Side-chain substitutions in a minibinder designed against an actinomycete ferredoxin

The target, a ferredoxin from Actinomycetes: MKFVVNLDLCESYGICAFTTPDQFELRDDGQLVFRDEAESEYVSPDLDPDAARGAQTAADACPLQAIRMVS

The starting design, a helical minibinder of 91 residues: SRIRRSQKKIIKLFEKMVKIMKKKAKSKKDKLKARNALKHLKKIKKLEKENVPHEEFKKHTKAMVTLLRYAAPDLFSEAELEEILSIVNAN

The two are predicted to dock like this:
């Protein structure tokens, strides 16, 4: 299972990093570090079950619904 | 109007909360949380100033409440956060 971040929808509230810091990190300017690797969508590596549960929490909490889980 | 008065009340509540976050923030992580909250408060204030439809204001208000709940769980009670939601949803 992986997570995908739609960086075009993300408004950088930072909630994902606040709830799930092991998977989501903000730069010092408040933007997701994933923007260093992708412009439109960031696709995670495959996640172990604990990491997938954490990513699901971030996906559920994102007010823009910018994070989705994929198999 | 009643909607505009509600929006101004919500903004004043968020201003107080962001001020508390800024005052209490000691770590780099907490300072980043406060900075993000301030950035989104400024966006909400712009929506009210530009008389953007209330449904869009409500969307951003709900997002701000979510941010405060997760960024500063020890600073704000659920009762305080639910009060804001009650005000925005009343219209």

The site on the target combined a nonpolar surface with an acidic border. Ile15, Ala17, Phe18, Thr19 and Ala61 lay in helices, while loops supplied Glu11 through Gly14, Pro21, Leu26 through Gly30, Pro63 and Leu64. The binder approached with its second and third helices. None of the structures or outcomes described here was measured in an experiment; all are predictions from a model. Each mutant was made from, and compared with, the best design up to that point, called the parent.

Mutant 1. Lys29Tyr replaced a lysine in the binder's second helix that had no steady contact with the target. Per the model, the substitution probably raised affinity, and the mutant became the parent. The tyrosine formed a hydrogen bond to the backbone of target Ala17 and packed against target Phe18. These contacts may have helped, although removing a lysine from beside a largely nonpolar patch could have mattered just as much.

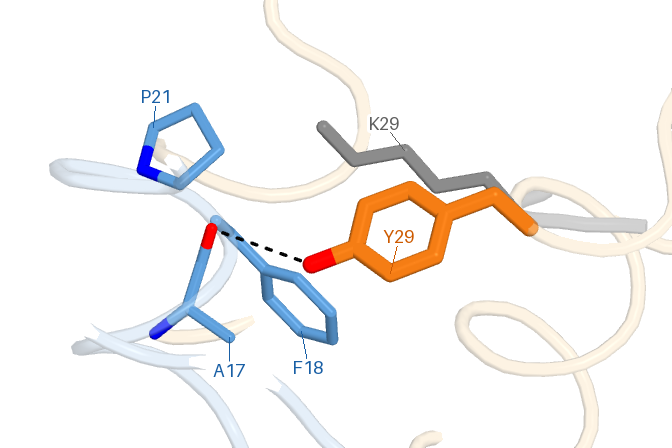
Lys29Tyr beside target Ala17, Phe18 and Pro21, with the old side chain in gray, the new one in orange and the target's residues in blue. These views use one predicted model apiece and draw its polar contacts as dashes; only those that persist from model to model count as bonds in the text.

Mutant 2. Lys59Arg altered a residue of the third helix that also lacked a lasting partner on the target. For predicted binding, the substitution was highly beneficial, and it was carried forward. Arg59 formed a salt bridge with target Glu11, while binder Leu32 shifted its packing from target Leu26 to Asp28. The binder's charge was unchanged, so the gain probably came from geometry. Arginine reaches farther than lysine, and its flat guanidinium group can offer paired hydrogen bonds to a carboxylate.

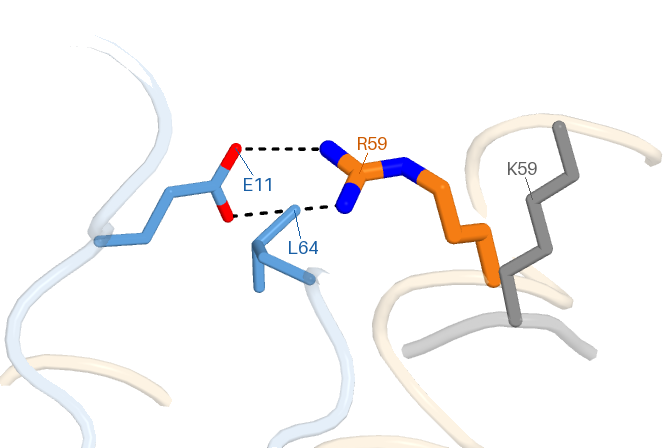
Lys59Arg with target Glu11 and Leu64.

Mutant 3. Ala63Gly removed a methyl group in the third helix that packed against target Tyr13 and Pro63. Once it was introduced, the modelled interaction strengthened, and this mutant became the parent. The glycine only grazed target Tyr13, Ile15 and Pro63, but binder Asn36 gained a hydrogen bond to the backbone of target Gly30, and binder Thr66 now packed on target Pro63. Glycine usually costs a helix some stability. Here the smaller residue may have repaid that cost by letting its neighbors settle closer to the target.

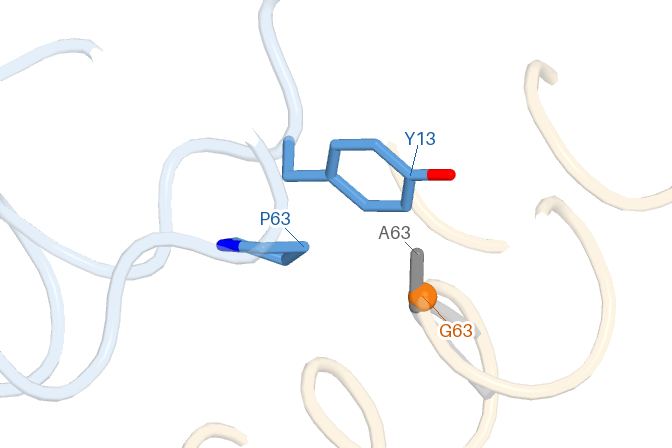
Ala63Gly with target Tyr13 and Pro63.

Mutant 4. Lys33Tyr changed a lysine of the second helix that lay against target Phe18. Per the model, the substitution probably lowered affinity sharply, and the parent was kept. The mutant could not be placed on the target with confidence, so its contacts were unknown. The methylene chain of a lysine can bend along an aromatic ring, and a broad, rigid tyrosine may not have fitted the same space.

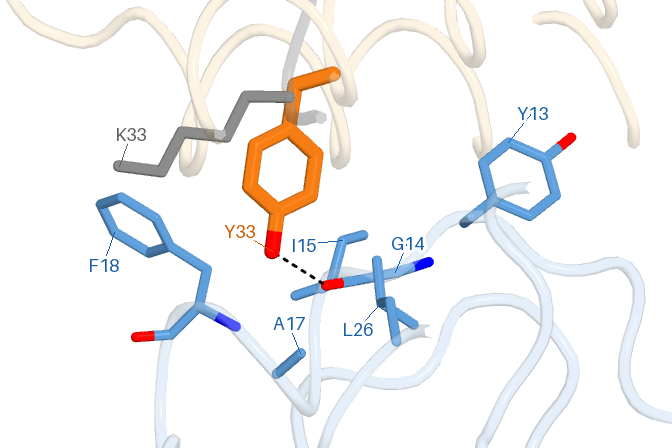
Lys33Tyr with target Tyr13, Gly14, Ile15, Ala17, Phe18 and Leu26.

Mutant 5. Glu80Gln neutralized an acidic residue in the fourth helix that had no regular contact with the target. For predicted binding, the substitution was inconsequential, and it was not retained. The glutamine likewise found no partner. Removing a negative charge might be thought useful against an acidic protein, but this one was presumably too distant to matter.

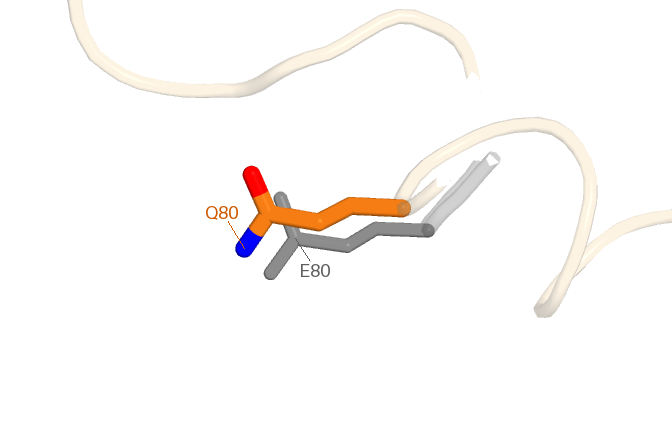
Glu80Gln, with no target residue near enough to be drawn.

Mutant 6. Arg59Tyr exchanged the arginine that paired with target Glu11 for an uncharged aromatic residue. With it in place, the computed interaction weakened greatly, and Arg59 stayed. The tyrosine formed a hydrogen bond to the backbone of target Pro63, and binder Lys43 took up a salt bridge with target Glu11. Neither evidently made up for the loss. Together with mutant 2, this suggested that the glutamate was best engaged by an arginine at position 59, and that a lysine reaching it from elsewhere was no equivalent.

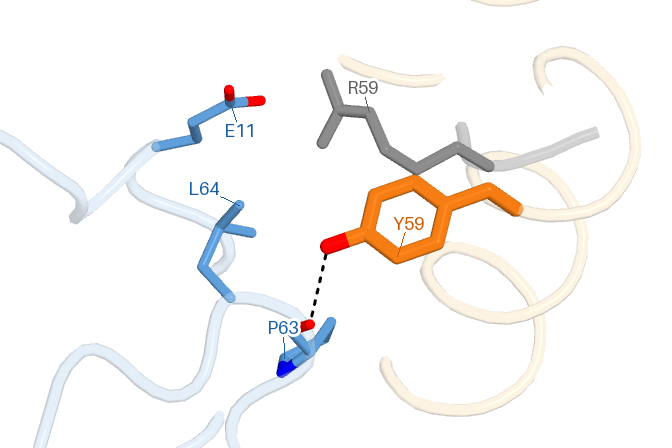
Arg59Tyr with target Glu11, Pro63 and Leu64.

Mutant 7. Leu32Phe, Arg35Tyr and Ala71Met were made together. In the parent's second helix, Leu32 packed on target Asp28, and Arg35 rested against target Asp29 and hydrogen-bonded to its backbone. Ala71, in the third helix, touched target Phe18. Per the model, the combination probably reduced affinity severely, and it was discarded. No reliable bound arrangement emerged. Added bulk at close contacts, or the loss of a positive charge beside the acidic loop, could have been responsible, but the effect could not be assigned to any one substitution.

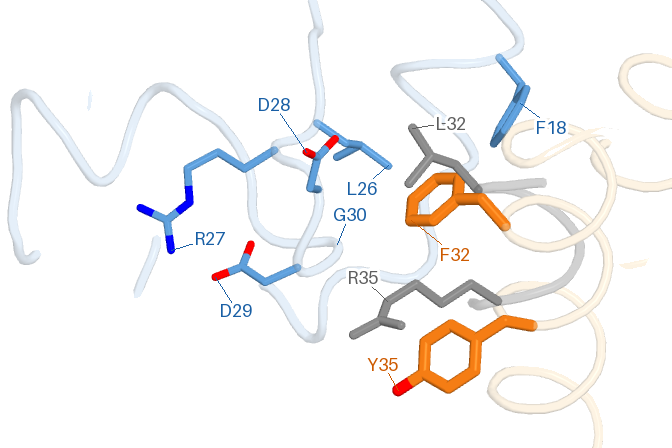
Leu32Phe and Arg35Tyr with target Phe18 and the loop from Leu26 to Gly30.

Mutant 8. Lys28Arg, Tyr29Arg and Ser86Ala were introduced as a set. In the second helix, Lys28 had formed a salt bridge with target Asp28, and Tyr29 had packed on target Ala17 and Phe18. Ser86, in the fourth helix, had no steady target contact. For predicted binding, the set was beneficial, and all three substitutions passed into the new parent. Arg28 kept the salt bridge and added a hydrogen bond to the backbone of target Leu26. Arg29 packed on target Phe18 and hydrogen-bonded to its backbone, while Ala86 remained out of contact. Arginine's ability to serve a carboxylate and a backbone carbonyl at once offered a plausible explanation, although the individual contributions were not separated.

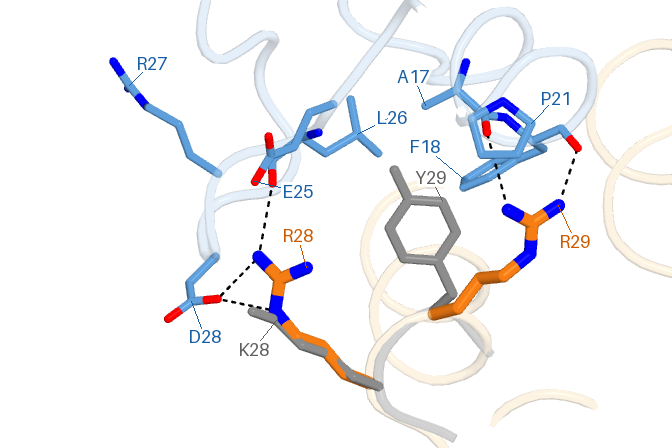
Lys28Arg and Tyr29Arg with target Ala17, Phe18, Pro21 and Glu25 through Asp28.

Mutant 9. Leu67Val shortened a side chain of the third helix that packed against target Tyr13, Ile15 and Phe18. Once it was introduced, the predicted interaction became far weaker, and the leucine was kept. The model gave no dependable placement for this mutant. Valine is shorter than leucine, branches next to the backbone and is less suited to a helix, so it probably could not fill the space among these hydrophobic groups.

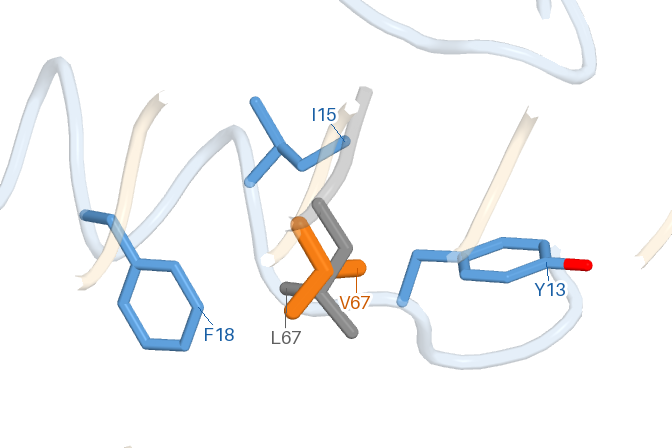
Leu67Val with target Tyr13, Ile15 and Phe18.

Mutant 10. Met64Ile changed a residue of the third helix that only brushed target Tyr13. Per the model, the substitution probably left affinity about where it was, and the parent stood. The isoleucine made the same glancing contact. A position so marginal to the interface apparently had little preference between these two nonpolar shapes.

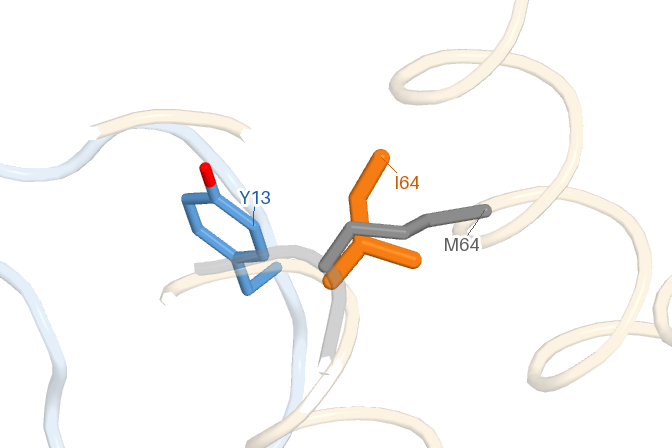
Met64Ile with target Tyr13.

Mutant 11. Asn36Ala removed an amide from the second helix. The asparagine had hydrogen-bonded to the backbone of target Ser12, Tyr13 and Gly30, and had packed on the latter two. For predicted binding, the substitution was very harmful, and it was dropped. The alanine touched target Phe18 instead, and binder Arg35 lost both its hydrogen bond and its packing with target Asp29. An amide can both donate and accept hydrogen bonds, and this one seemed to tie two target loops to the binder, steadying its neighbor's contacts as well. A methyl group could not play that part.

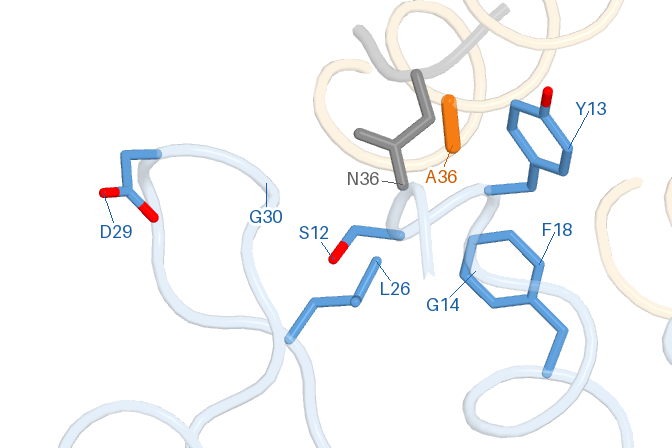
Asn36Ala with target Ser12, Tyr13, Gly14, Phe18, Leu26, Asp29 and Gly30.

Mutant 12. Leu67Phe placed a larger, aromatic residue where the leucine met target Tyr13, Ile15 and Phe18. After this substitution, the modelled interaction weakened, and the parent was unchanged. The phenylalanine reached the same partners, but binder Thr66 lost its packing on target Ile15, as though the ring had pushed the helix slightly away. The penalty was smaller than with valine. The site thus appeared to suit leucine's size and shape, and to tolerate extra bulk better than a shortfall.

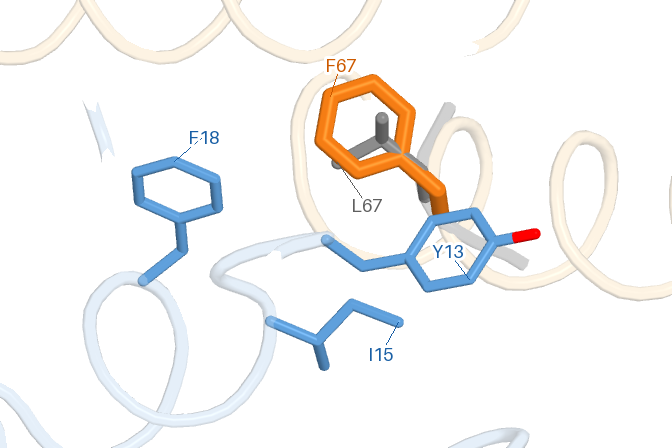
Leu67Phe with target Tyr13, Ile15 and Phe18.

Mutant 13. Arg29Ser truncated the arginine that packed on target Phe18 and hydrogen-bonded to its backbone. Per the model, the substitution probably made no real difference to affinity, and Arg29 remained in the parent. The serine had no persistent contact with the target. The arginine's interactions therefore seemed to bring little net benefit, perhaps because immobilizing a long, well-hydrated side chain cost about as much as they returned.

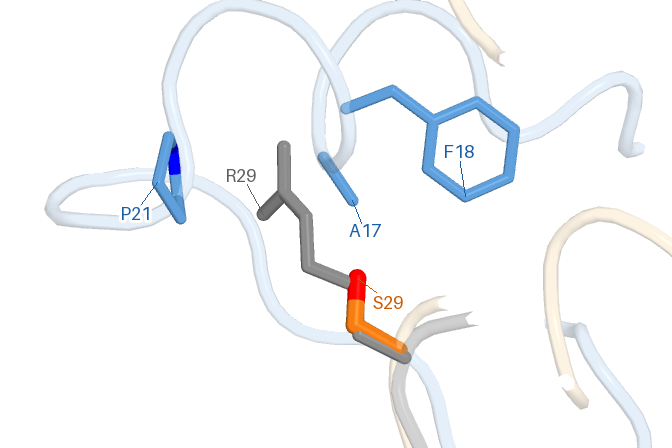
Arg29Ser with target Ala17, Phe18 and Pro21.

Mutant 14. Arg29Lys restored the starting residue in place of the same arginine on target Phe18. For predicted binding, the substitution was harmful, and it was not adopted. The lysine lost the contacts with Phe18 and made only a faint one with target Pro21. Those losses alone did not explain the result, since serine had given up the same contacts without penalty. Lysine itself may have been unfavorable here, holding a compact charge near a nonpolar surface without a partner, which would also fit mutant 1.

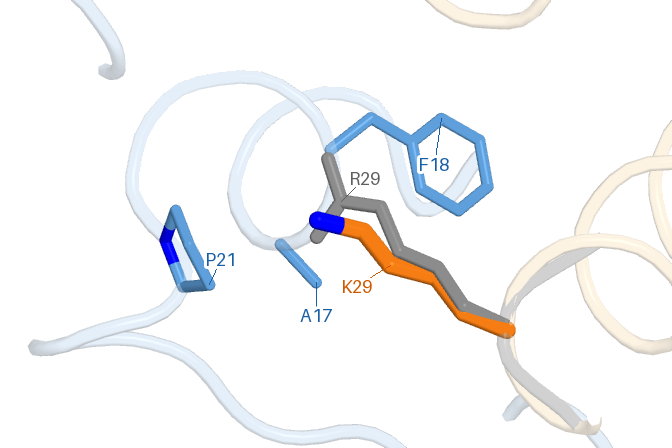
Arg29Lys with target Ala17, Phe18 and Pro21.

Mutant 15. Gly63Glu put an acidic side chain where the glycine had lightly touched target Tyr13 and Pro63. Once it was introduced, the computed interaction weakened markedly, and the glycine was retained. The glutamate packed on target Pro63, but binder Thr66 no longer did. Binder Arg59 lost its salt bridge with target Glu11, and binder Asn36 lost its hydrogen bond to target Gly30. The contacts gained in mutant 3 had thus disappeared, supporting the idea that this position needed to be small. The negative charge may also have repelled target Glu11 or diverted the arginine.

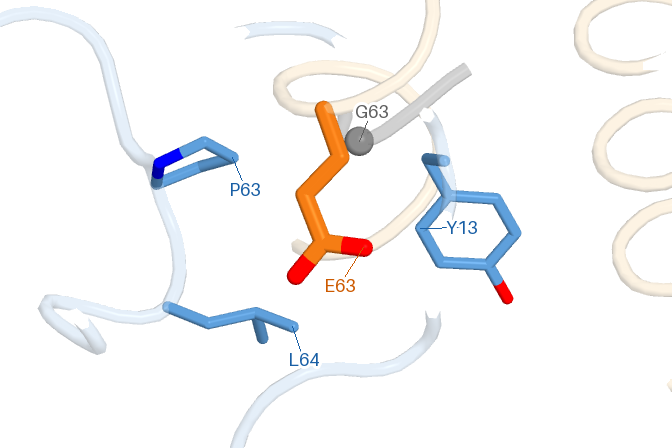
Gly63Glu with target Tyr13, Pro63 and Leu64.

Mutant 16. Arg28Phe, Arg29Gly and Lys33Leu together removed three positive charges from the second helix. Arg28 had engaged target Asp28 and the backbone of Leu26, while Arg29 and Lys33 had both packed on target Phe18. Per the model, the combination probably lowered affinity a great deal, and the parent was kept. Phe28 merely rested on target Asp28, Gly29 had no stable contact, and Leu33 still packed on target Phe18. Binder Leu32 left target Asp28, and binder Asn36 lost its hydrogen bonds to target Ser12 and Gly30. New contacts from binder Lys39 to target Glu11 and Tyr13, and a salt bridge from binder Lys43 to Glu11, did not compensate. The binder may have shifted after losing its hold on the acidic loop, but no single substitution could be blamed.

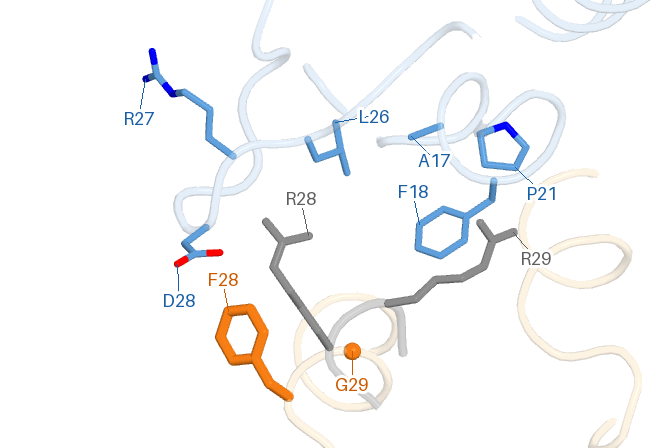
Arg28Phe and Arg29Gly with target Ala17, Phe18, Pro21, Leu26, Arg27 and Asp28.

The best design overall was mutant 8, which differed from the start by Lys28Arg, Lys29Arg, Lys59Arg, Ala63Gly and Ser86Ala. It was predicted to bind far better than the starting design, and its interface was modelled with confidence.

Its sequence: SRIRRSQKKIIKLFEKMVKIMKKKAKSRRDKLKARNALKHLKKIKKLEKENVPHEEFKRHTKGMVTLLRYAAPDLFSEAELEEILAIVNAN

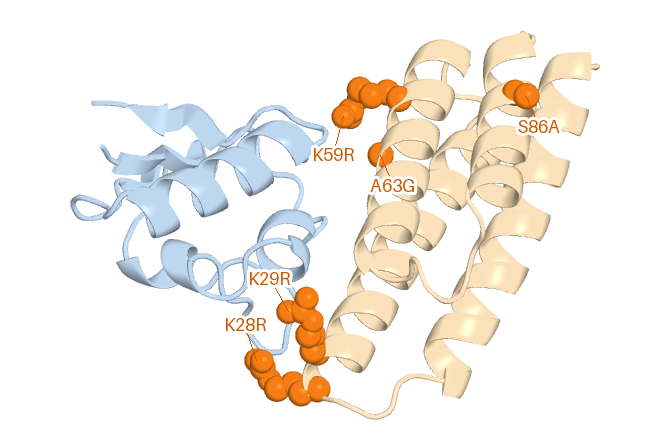
The whole final complex, with the target in pale blue, the binder in pale orange and the side chains that differ from the start as orange spheres.

Taken together, the predictions favored a closely fitted hydrophobic center flanked by basic residues. At the center, binder position 67 needed leucine against target Tyr13, Ile15 and Phe18, with Thr66, Tyr70 and Ala71 packing alongside. Position 63 did best as glycine, and position 36 needed a hydrogen-bonding side chain, supplied by asparagine, for the backbone of the target's loops. On one flank, arginine at 59 was strongly preferred opposite target Glu11. On the other, Arg28 and Arg35 met the loop bearing target Asp28 and Asp29, although neither was tested alone. Position 29 accepted arginine or serine, tyrosine there improved on lysine, and the modest changes at 64 and 80 mattered little.

The predictions argued against lysine at 29, tyrosine at 33 or 59, alanine at 36, glutamate at 63, and either valine or phenylalanine at 67. They also disfavored the combinations that traded basic residues along the second helix for bulky uncharged ones.